# Side-chain changes in a minibinder against a hemerythrin domain-containing protein

The target is a hemerythrin domain-containing protein.

Target sequence: MLNVTSLERQHHDIANIMEGIKDHLNKNVQIEDTFHIAMQINMLAGKLKIHLNTEDEHMYPLLLADGDKEIKEMAKLYMDEMGYINEEFAKYKNSFNTKSKIEKNVENFKAETKRIFEILENRVLKEETELYPAIKIKK

Starting binder sequence: MSRLRRRLNRARRRRAFERLEEAQERRDERGDDDPGGMSAEEQEAFMDFMAAVASEEYEEEDQ

Computed backbone of the complex, before any changes:
Amino acid sequence: MLNVTSLERQHHDIANIMEGIKDHLNKNVQIEDTFHIAMQINMLAGKLKIHLNTEDEHMYPLLLADGDKEIKEMAKLYMDEMGYINEEFAKYKNSFNTKSKIEKNVENFKAETKRIFEILENRVLKEETELYPAIKIKK
Amino acid sequence: MSRLRRRLNRARRRRAFERLEEAQERRDERGDDDPGGMSAEEQEAFMDFMAAVASEEYEEEDQ
């Protein structure tokens, strides 16, 4: 059973965590803030894992089995991109999953956060404006 | 929902993250370069941390 509303709710939760991290970066992070930032990065990793597993285990198999040609082609492209996104985020998480790693190179952390969050936000936007609406119409 | 219960939930989440962070640091000290892998200790601590996060979110939804 595919529930697009649930997927969109997961996007909202992910976006909220990302906004929280960006807010801390804008405040010229202090040592206490880096502990909280590291905690938020781990929260983001967990929420993202659940979301991507839901799409990989339920949504994409359904689209590949039952979608029309356009939907199947879209699903294949999104699945290819998902592998890249997973790999890039895993590197990001492992680079900055503790406060000491963030503190070791704050400027690199800020740059990588901007890069990775842009990738995630672009993916969420494509899903909500292109993929999810196509699924809802097919109902 | 009481302010005390929210403070207790945040403290539980904080303590769970402290344990997760320590497990992550112990893995790093062993020199394991696998960016996608977690030690068994990390996996357990990560699940405990995410359980604390879920509990706190449930309490906040009652607001």

All complexes here are computer models, and the binding outcomes drawn from them are predictions, not measurements.

## 1. R14F and F49V

The mutant combining R14F and F49V ranks far lower than the starting design, our initial reference. In that reference, binder Arg14 in helix 1 rests against target Phe35, while Phe49 in helix 2 covers target Met39, Asn42 and Met43. The mutant cannot be placed reliably on the target. Valine probably lacks the reach to cover the methionines, although either change could be responsible.

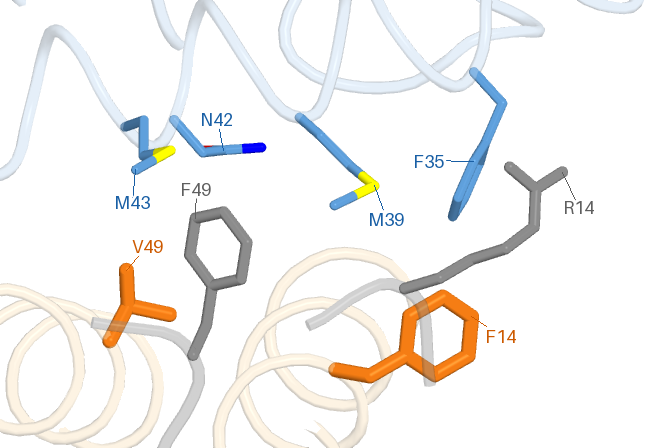
R14F and F49V near target Phe35, Met39, Asn42 and Met43, with old side chains gray, new ones orange and target residues blue. The close-ups each come from a single predicted structure, whose polar contacts are dashed; the discussion ignores those that don't recur across predictions.

## 2. E21T and D28E

With E21T and D28E, both in helix 1, predicted affinity is lower. Binder Thr21 still touches target Thr98 but loses the hydrogen bond that glutamate makes to the target's Lys99 backbone. Binder Glu28 preserves the salt bridge with target Lys101. Elsewhere, binder Pro35 loses its backbone hydrogen bond to target Asn94, and Phe46 leaves target Ala45. Threonine's short reach is a plausible cause.

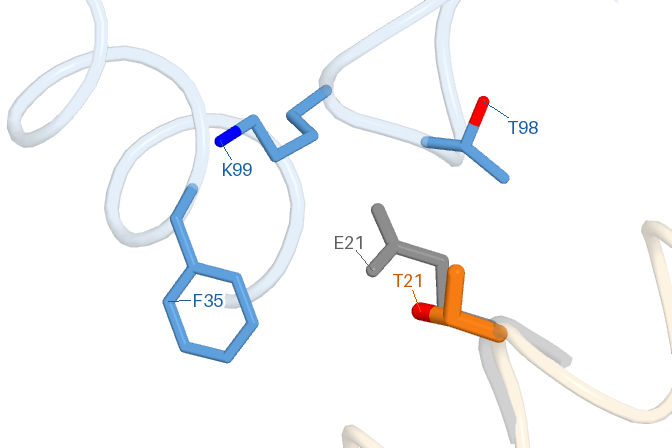
E21T beside target Phe35, Thr98 and Lys99.

## 3. R13A, D34N, F49Y and E57Y

The calculation strongly disfavors R13A, D34N, F49Y and E57Y together. Binder Ala13 only grazes target Met39, which arginine lay against, and Tyr57 gives up the salt bridge to target Lys47. In the binder's loop, Asn34 loses a marginal contact. Binder Tyr49 keeps phenylalanine's partners and adds a hydrogen bond to the target's Met39 backbone. That bond and some new packing nearby apparently do not offset the losses.

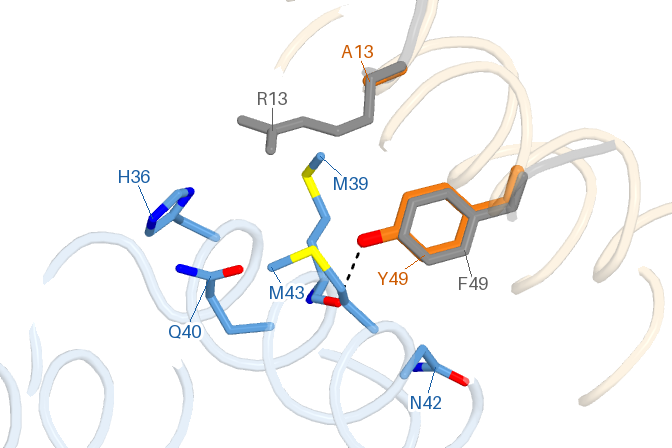
F49Y and R13A around target Met39, Asn42 and Met43.

## 4. L20I and F49M

L20I with F49M ranks far below the reference. Binder Leu20 and Phe49 originally meet target Asn42 from different helices, but the mutant has no dependable binding arrangement. Both changes preserve hydrophobicity, which suggests that shape matters too: isoleucine branches closer to the backbone than leucine, and methionine lacks a flat, rigid ring.

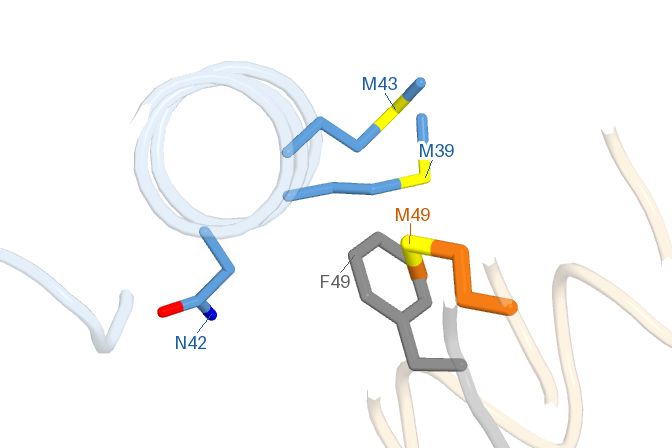
F49M with target Met39, Asn42 and Met43.

## 5. E18R, Q24H, P35L and F46M

Predicted affinity is much lower for E18R, Q24H, P35L and F46M. In the reference, binder Glu18 touches target Phe35, Gln24 hydrogen-bonds to target Asn42, and Phe46 lies over target Ala45 and Gly46. The backbone of binder Pro35 also bonds to target Asn94. These changes span both helices and the loop, and the resulting model is too uncertain to single one out.

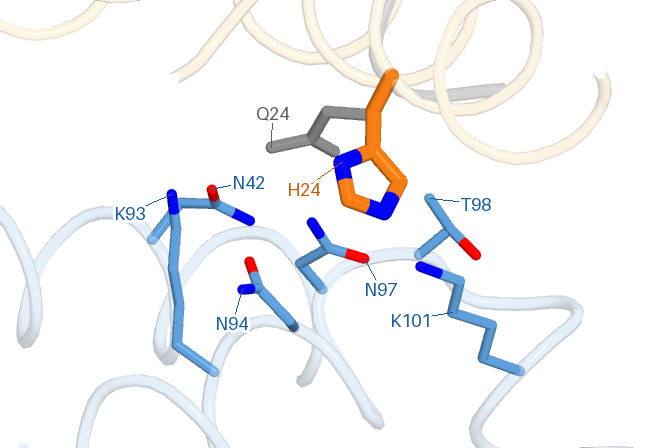
Q24H, overlaid on the reference pose, near target Asn42, Asn97 and Thr98.

## 6. L20A, E21Q, Q24P and F49Y

A mutant carrying L20A, E21Q, Q24P and F49Y is heavily disfavored by the calculation. It finds no convincing placement, so explanations rest on chemistry. Proline at binder position 24 cannot donate a backbone hydrogen bond and may distort helix 1 where it faces target Asn97 and Thr98. Alanine at position 20 also removes most of the side chain that meets target Asn42.

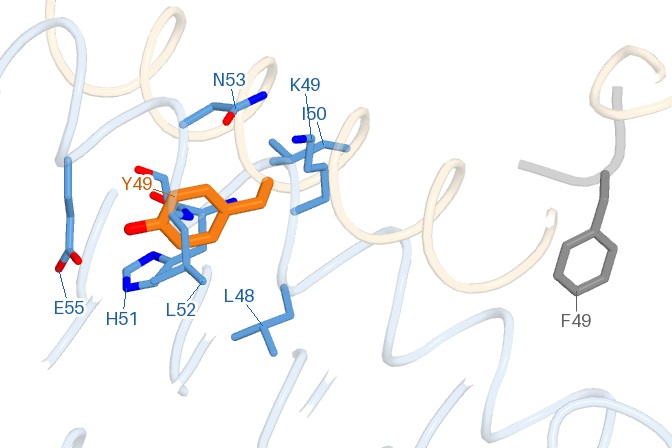
F49Y, superimposed on the reference pose, with target residues including Lys49, Ile50 and His51.

## 7. L20Y, Q24M, F46L and E57A

Combining L20Y, Q24M, F46L and E57A gives a far lower rank. The binder's position on the target becomes uncertain. Alanine cannot form the salt bridge of binder Glu57 with target Lys47, leucine offers less surface than Phe46 to target Ala45 and Gly46, and Tyr20 may crowd target Asn42. Any of these could contribute.

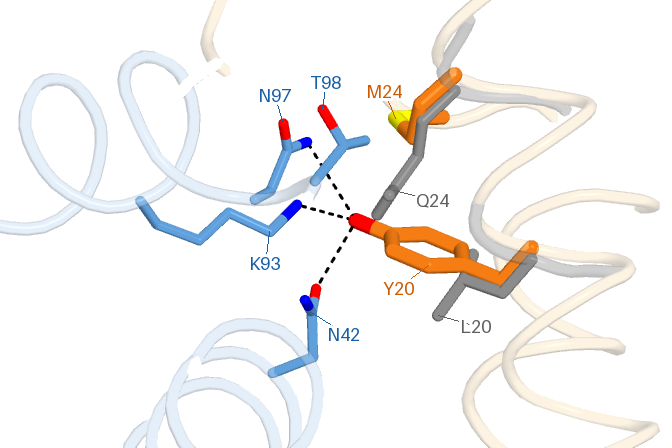
Q24M and L20Y near target Asn42, Asn97 and Thr98.

## 8. Q24I and E44R

Predicted affinity is higher with Q24I and E44R. Binder Ile24 gives up glutamine's hydrogen bond to target Asn42 but still rests on target Asn97 and Thr98. Position 44, in the binder's helix 2, has no persistent target contact before or after. Isoleucine may fit well against the nonpolar parts of this polar loop while costing less to remove from water, though an indirect effect of Arg44 is also possible. Both changes are kept in the new reference.

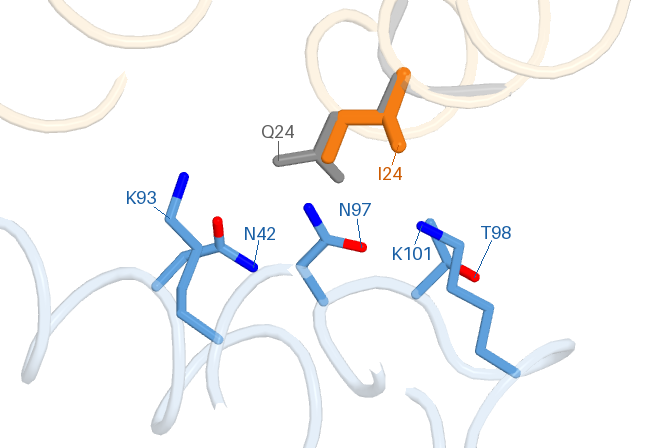
Q24I among target Asn42, Asn97 and Thr98.

## 9. F17W, E21D, F46I and E57Y

The set F17W, E21D, F46I and E57Y ranks much lower than the new reference. Binder Trp17 retains target Phe35, Ala38 and Met39 but loses Asn42. The shorter Asp21 loses the bond to the target's Lys99 backbone, Ile46 only skims the target helix, and Tyr57 abandons target Lys47.

The binder also shifts, gaining contacts with target Lys49, Lys93 and Asn94 while its Arg13, Arg14 and Glu18 come away from target Met39 and Phe35. The new contacts seem a poor exchange for the original fit.

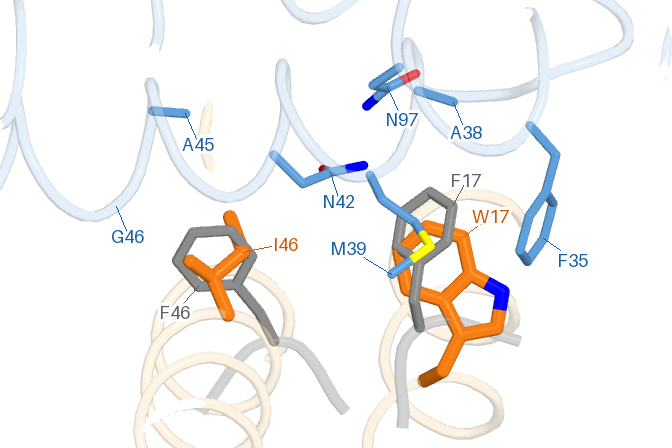
F17W and F46I along target Phe35, Ala38, Met39, Asn42, Ala45 and Gly46.

## 10. I24V and M50Y

For I24V with M50Y, predicted affinity falls sharply. Binder Val24 still meets target Asn97 and Thr98. In helix 2, Tyr50 keeps methionine's contact with target Gly46 and extends to target Lys47 and Ile50. These contacts do not explain the drop, and they show that touching more of the target need not raise the rank.

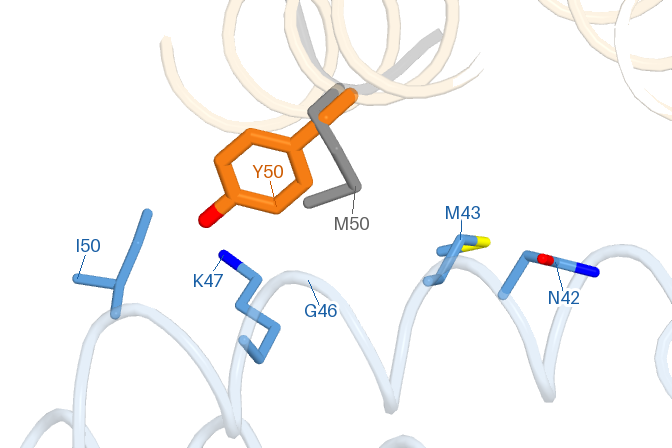
M50Y beside target Gly46, Lys47 and Ile50.

## 11. F17L and E25R

The calculation strongly disfavors the pair F17L and E25R, both in helix 1. In the reference, binder Phe17 spans target Phe35, Ala38, Met39 and Asn42, whereas Glu25 merely brushes target Ser100. The mutant has no reliable pose. Loss of the central ring is the likelier cause, since leucine would fill that space differently, but the charge reversal is not tested separately.

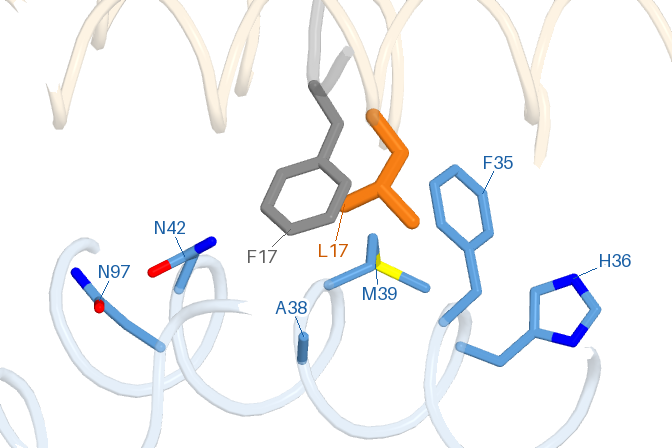
F17L facing target Phe35, Ala38, Met39 and Asn42.

## 12. E21A, D28G, M38Q and E57I

With E21A, D28G, M38Q and E57I, the binder ranks far lower. Binder Ala21 loses the bond to the target's Lys99 backbone and most of glutamate's packing. Gly28 and Ile57 remove the salt bridges to target Lys101 and Lys47, while loop residue 38 stays marginal. Binder Glu25 gains a hydrogen bond to target Ser100, apparently too little to replace these polar anchors.

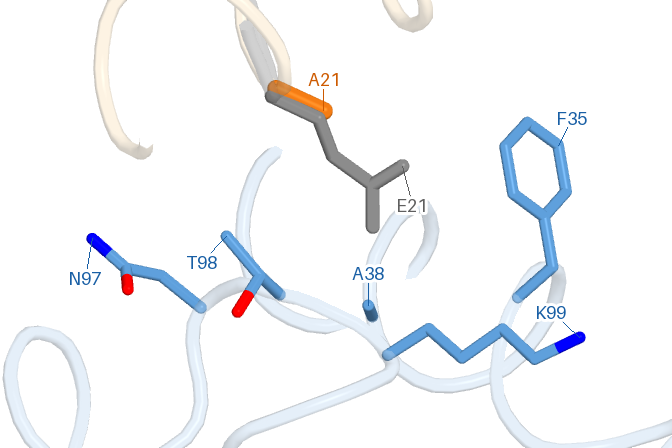
E21A near target Phe35, Thr98 and Lys99.

## 13. F17L, I24V, F46H and F49R

Predicted affinity is far lower for F17L, I24V, F46H and F49R. Every phenylalanine that the binder sets against the target helix is replaced, and no trustworthy complex emerges. Arginine at binder position 49 would bring a charge against target Met39 and Met43, probably a poor match, although the other changes could matter as much.

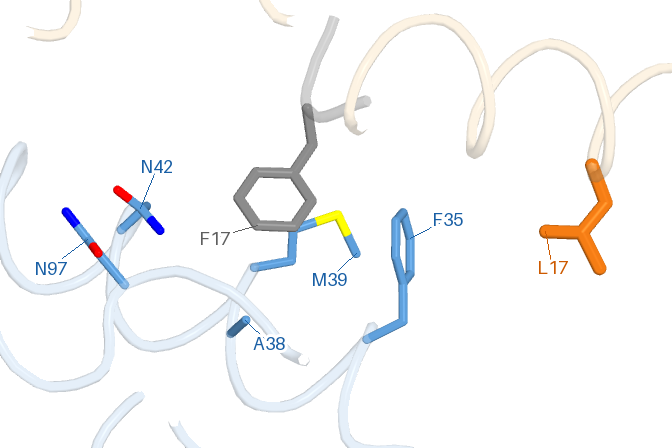
F17L, placed in the reference pose, with target Phe35, Ala38, Met39 and Asn42.

## 14. M1L, R14E, A54L and D62A

The mutant with M1L, R14E, A54L and D62A ranks higher. Binder Glu14 keeps arginine's contact with target Phe35 and also reaches Met39. In helix 2, Leu54 lightly touches target Lys47 and Ile50, where alanine has no lasting contact. Binder positions 1 and 62 remain off the interface.

Glutamate's methylene groups may pack well here, and its charge may stabilize the arginine-rich helix 1. Leucine may add a little hydrophobic cover. No change is isolated, and all four pass into the new reference.

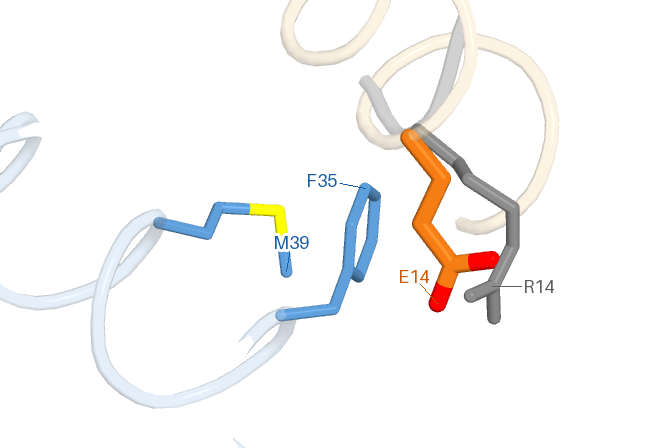
R14E against target Phe35 and Met39.

## 15. L20M and F46Y

L20M together with F46Y is disfavored by the calculation. Binder Met20 maintains the contact with target Asn42. Tyr46, however, loses phenylalanine's seat on target Asn42, Ala45 and Gly46, only grazing Gly46 and Lys49. The added hydroxyl may make the ring harder to accommodate. Binder Glu57 also approaches target Asp13, a potentially repulsive pairing.

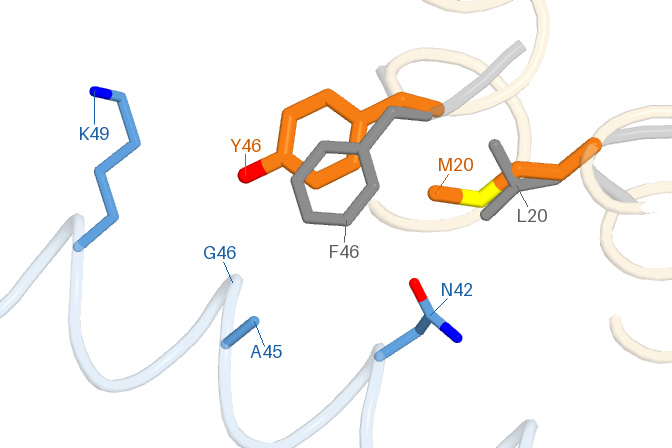
F46Y and L20M around target Asn42, Ala45, Gly46 and Lys49.

## 16. E14K, E21Y, D28Y and E57Q

Introducing E14K, E21Y, D28Y and E57Q lowers predicted affinity greatly. The model gives no secure placement. Each change removes a negative charge from the binder, including those paired with target Lys101 and Lys47, and tyrosine is unlikely to reproduce the bond from binder Glu21 to the target's Lys99 backbone. Lost charge complementarity is a reasonable inference.

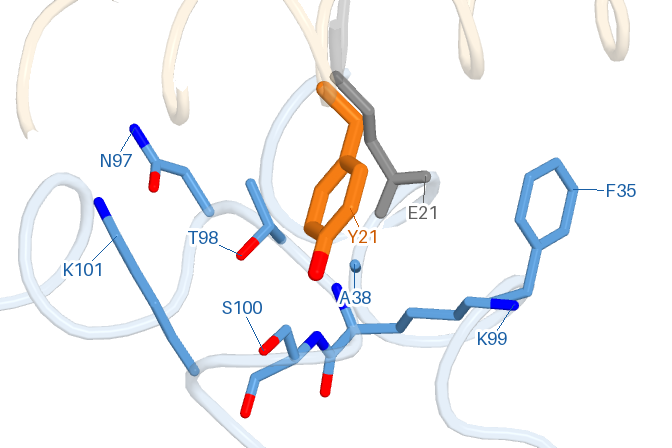
E21Y, laid over the reference pose, near target Phe35, Thr98 and Lys99.

## 17. L8R and E25D

L8R and E25D leave the rank about the same. Both lie in helix 1, where binder position 8 stays clear of the target and Asp25 gains only a faint touch on target Thr98. Such peripheral positions plausibly tolerate variation. Binder Glu57 again nears target Asp13, so that approach need not carry a clear penalty. The reference is unchanged.

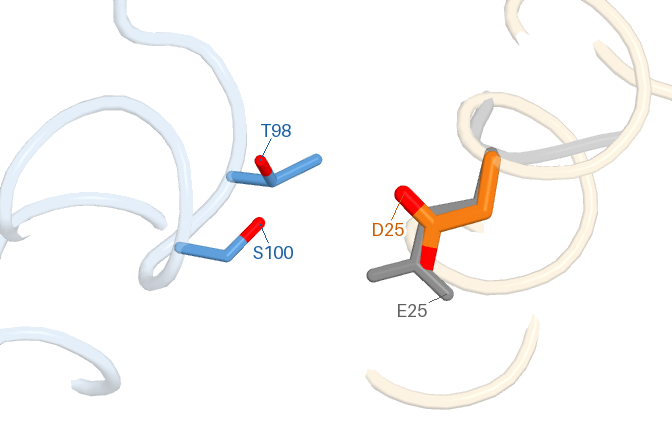
E25D near target Thr98 and Ser100.

## 18. F46L and L54I

The helix 2 changes F46L and L54I rank lower than the reference. Binder Leu46 loses all steady contact with the target, where phenylalanine covers Asn42, Ala45 and Gly46. Binder Ile54 keeps only a slight touch on target Ile50. Glycine leaves an open patch on a helix, and a broad ring probably covers it better than leucine can.

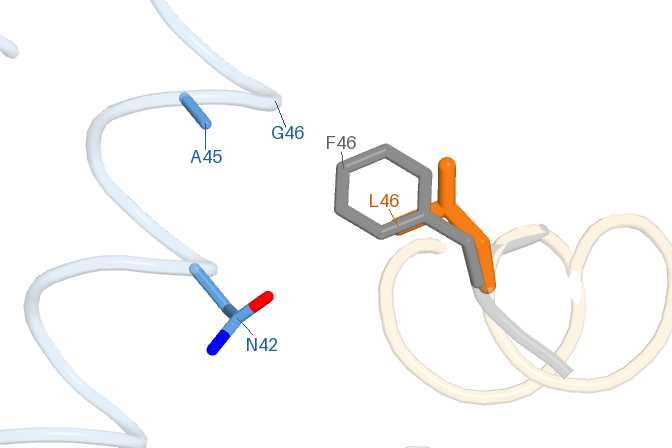
F46L opposite target Asn42, Ala45 and Gly46.

## The final design and what the target wants

The best design is mutant 14, which carries M1L, R14E, Q24I, E44R, A54L and D62A. It ranks far higher than the start, and its interface is modeled with confidence.

Final binder sequence: LSRLRRRLNRARRERAFERLEEAIERRDERGDDDPGGMSAEEQRAFMDFMAAVLSEEYEEEAQ

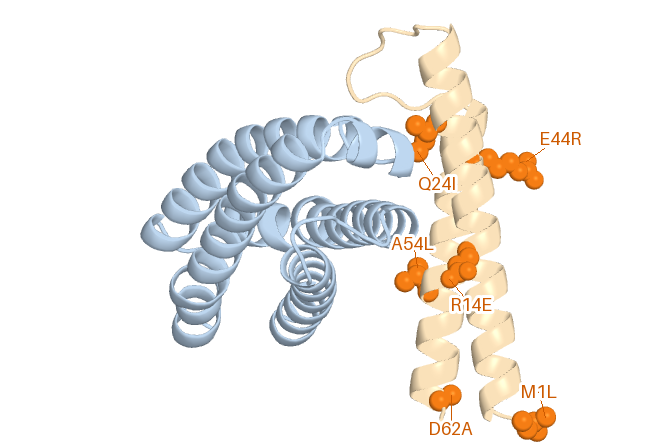
The final complex, with the target pale blue, the binder pale orange and side chains that differ from the start as orange spheres.

The predictions favor phenylalanine at binder positions 17, 46 and 49, covering the target helix from Phe35 to Gly46. Every mutant replacing one ranks lower, whether the substitute is aliphatic, charged or another aromatic, though always alongside other changes. Around this core, binder Leu20, Met50 and Val53 supply nonpolar packing on target Asn42, Gly46 and Met43, while the long side chains of Arg13, Glu14 and Glu18 lie against target Phe35 or Met39.

At the edges, the calculation favors binder Glu21 reaching the target's Lys99 backbone, and acids at binder positions 28 and 57 opposite target Lys101 and Lys47. Isoleucine at position 24, against target Asn97 and Thr98, and leucine at 54 belong to the favored combinations, without individual proof of benefit.

The predictions argue against reshaping the three phenylalanines, shortening Glu21, removing the acids that face the lysines, or putting proline into helix 1. Extra bulk or a new hydrogen bond is no guarantee of higher predicted affinity, particularly when it comes at the expense of these contacts.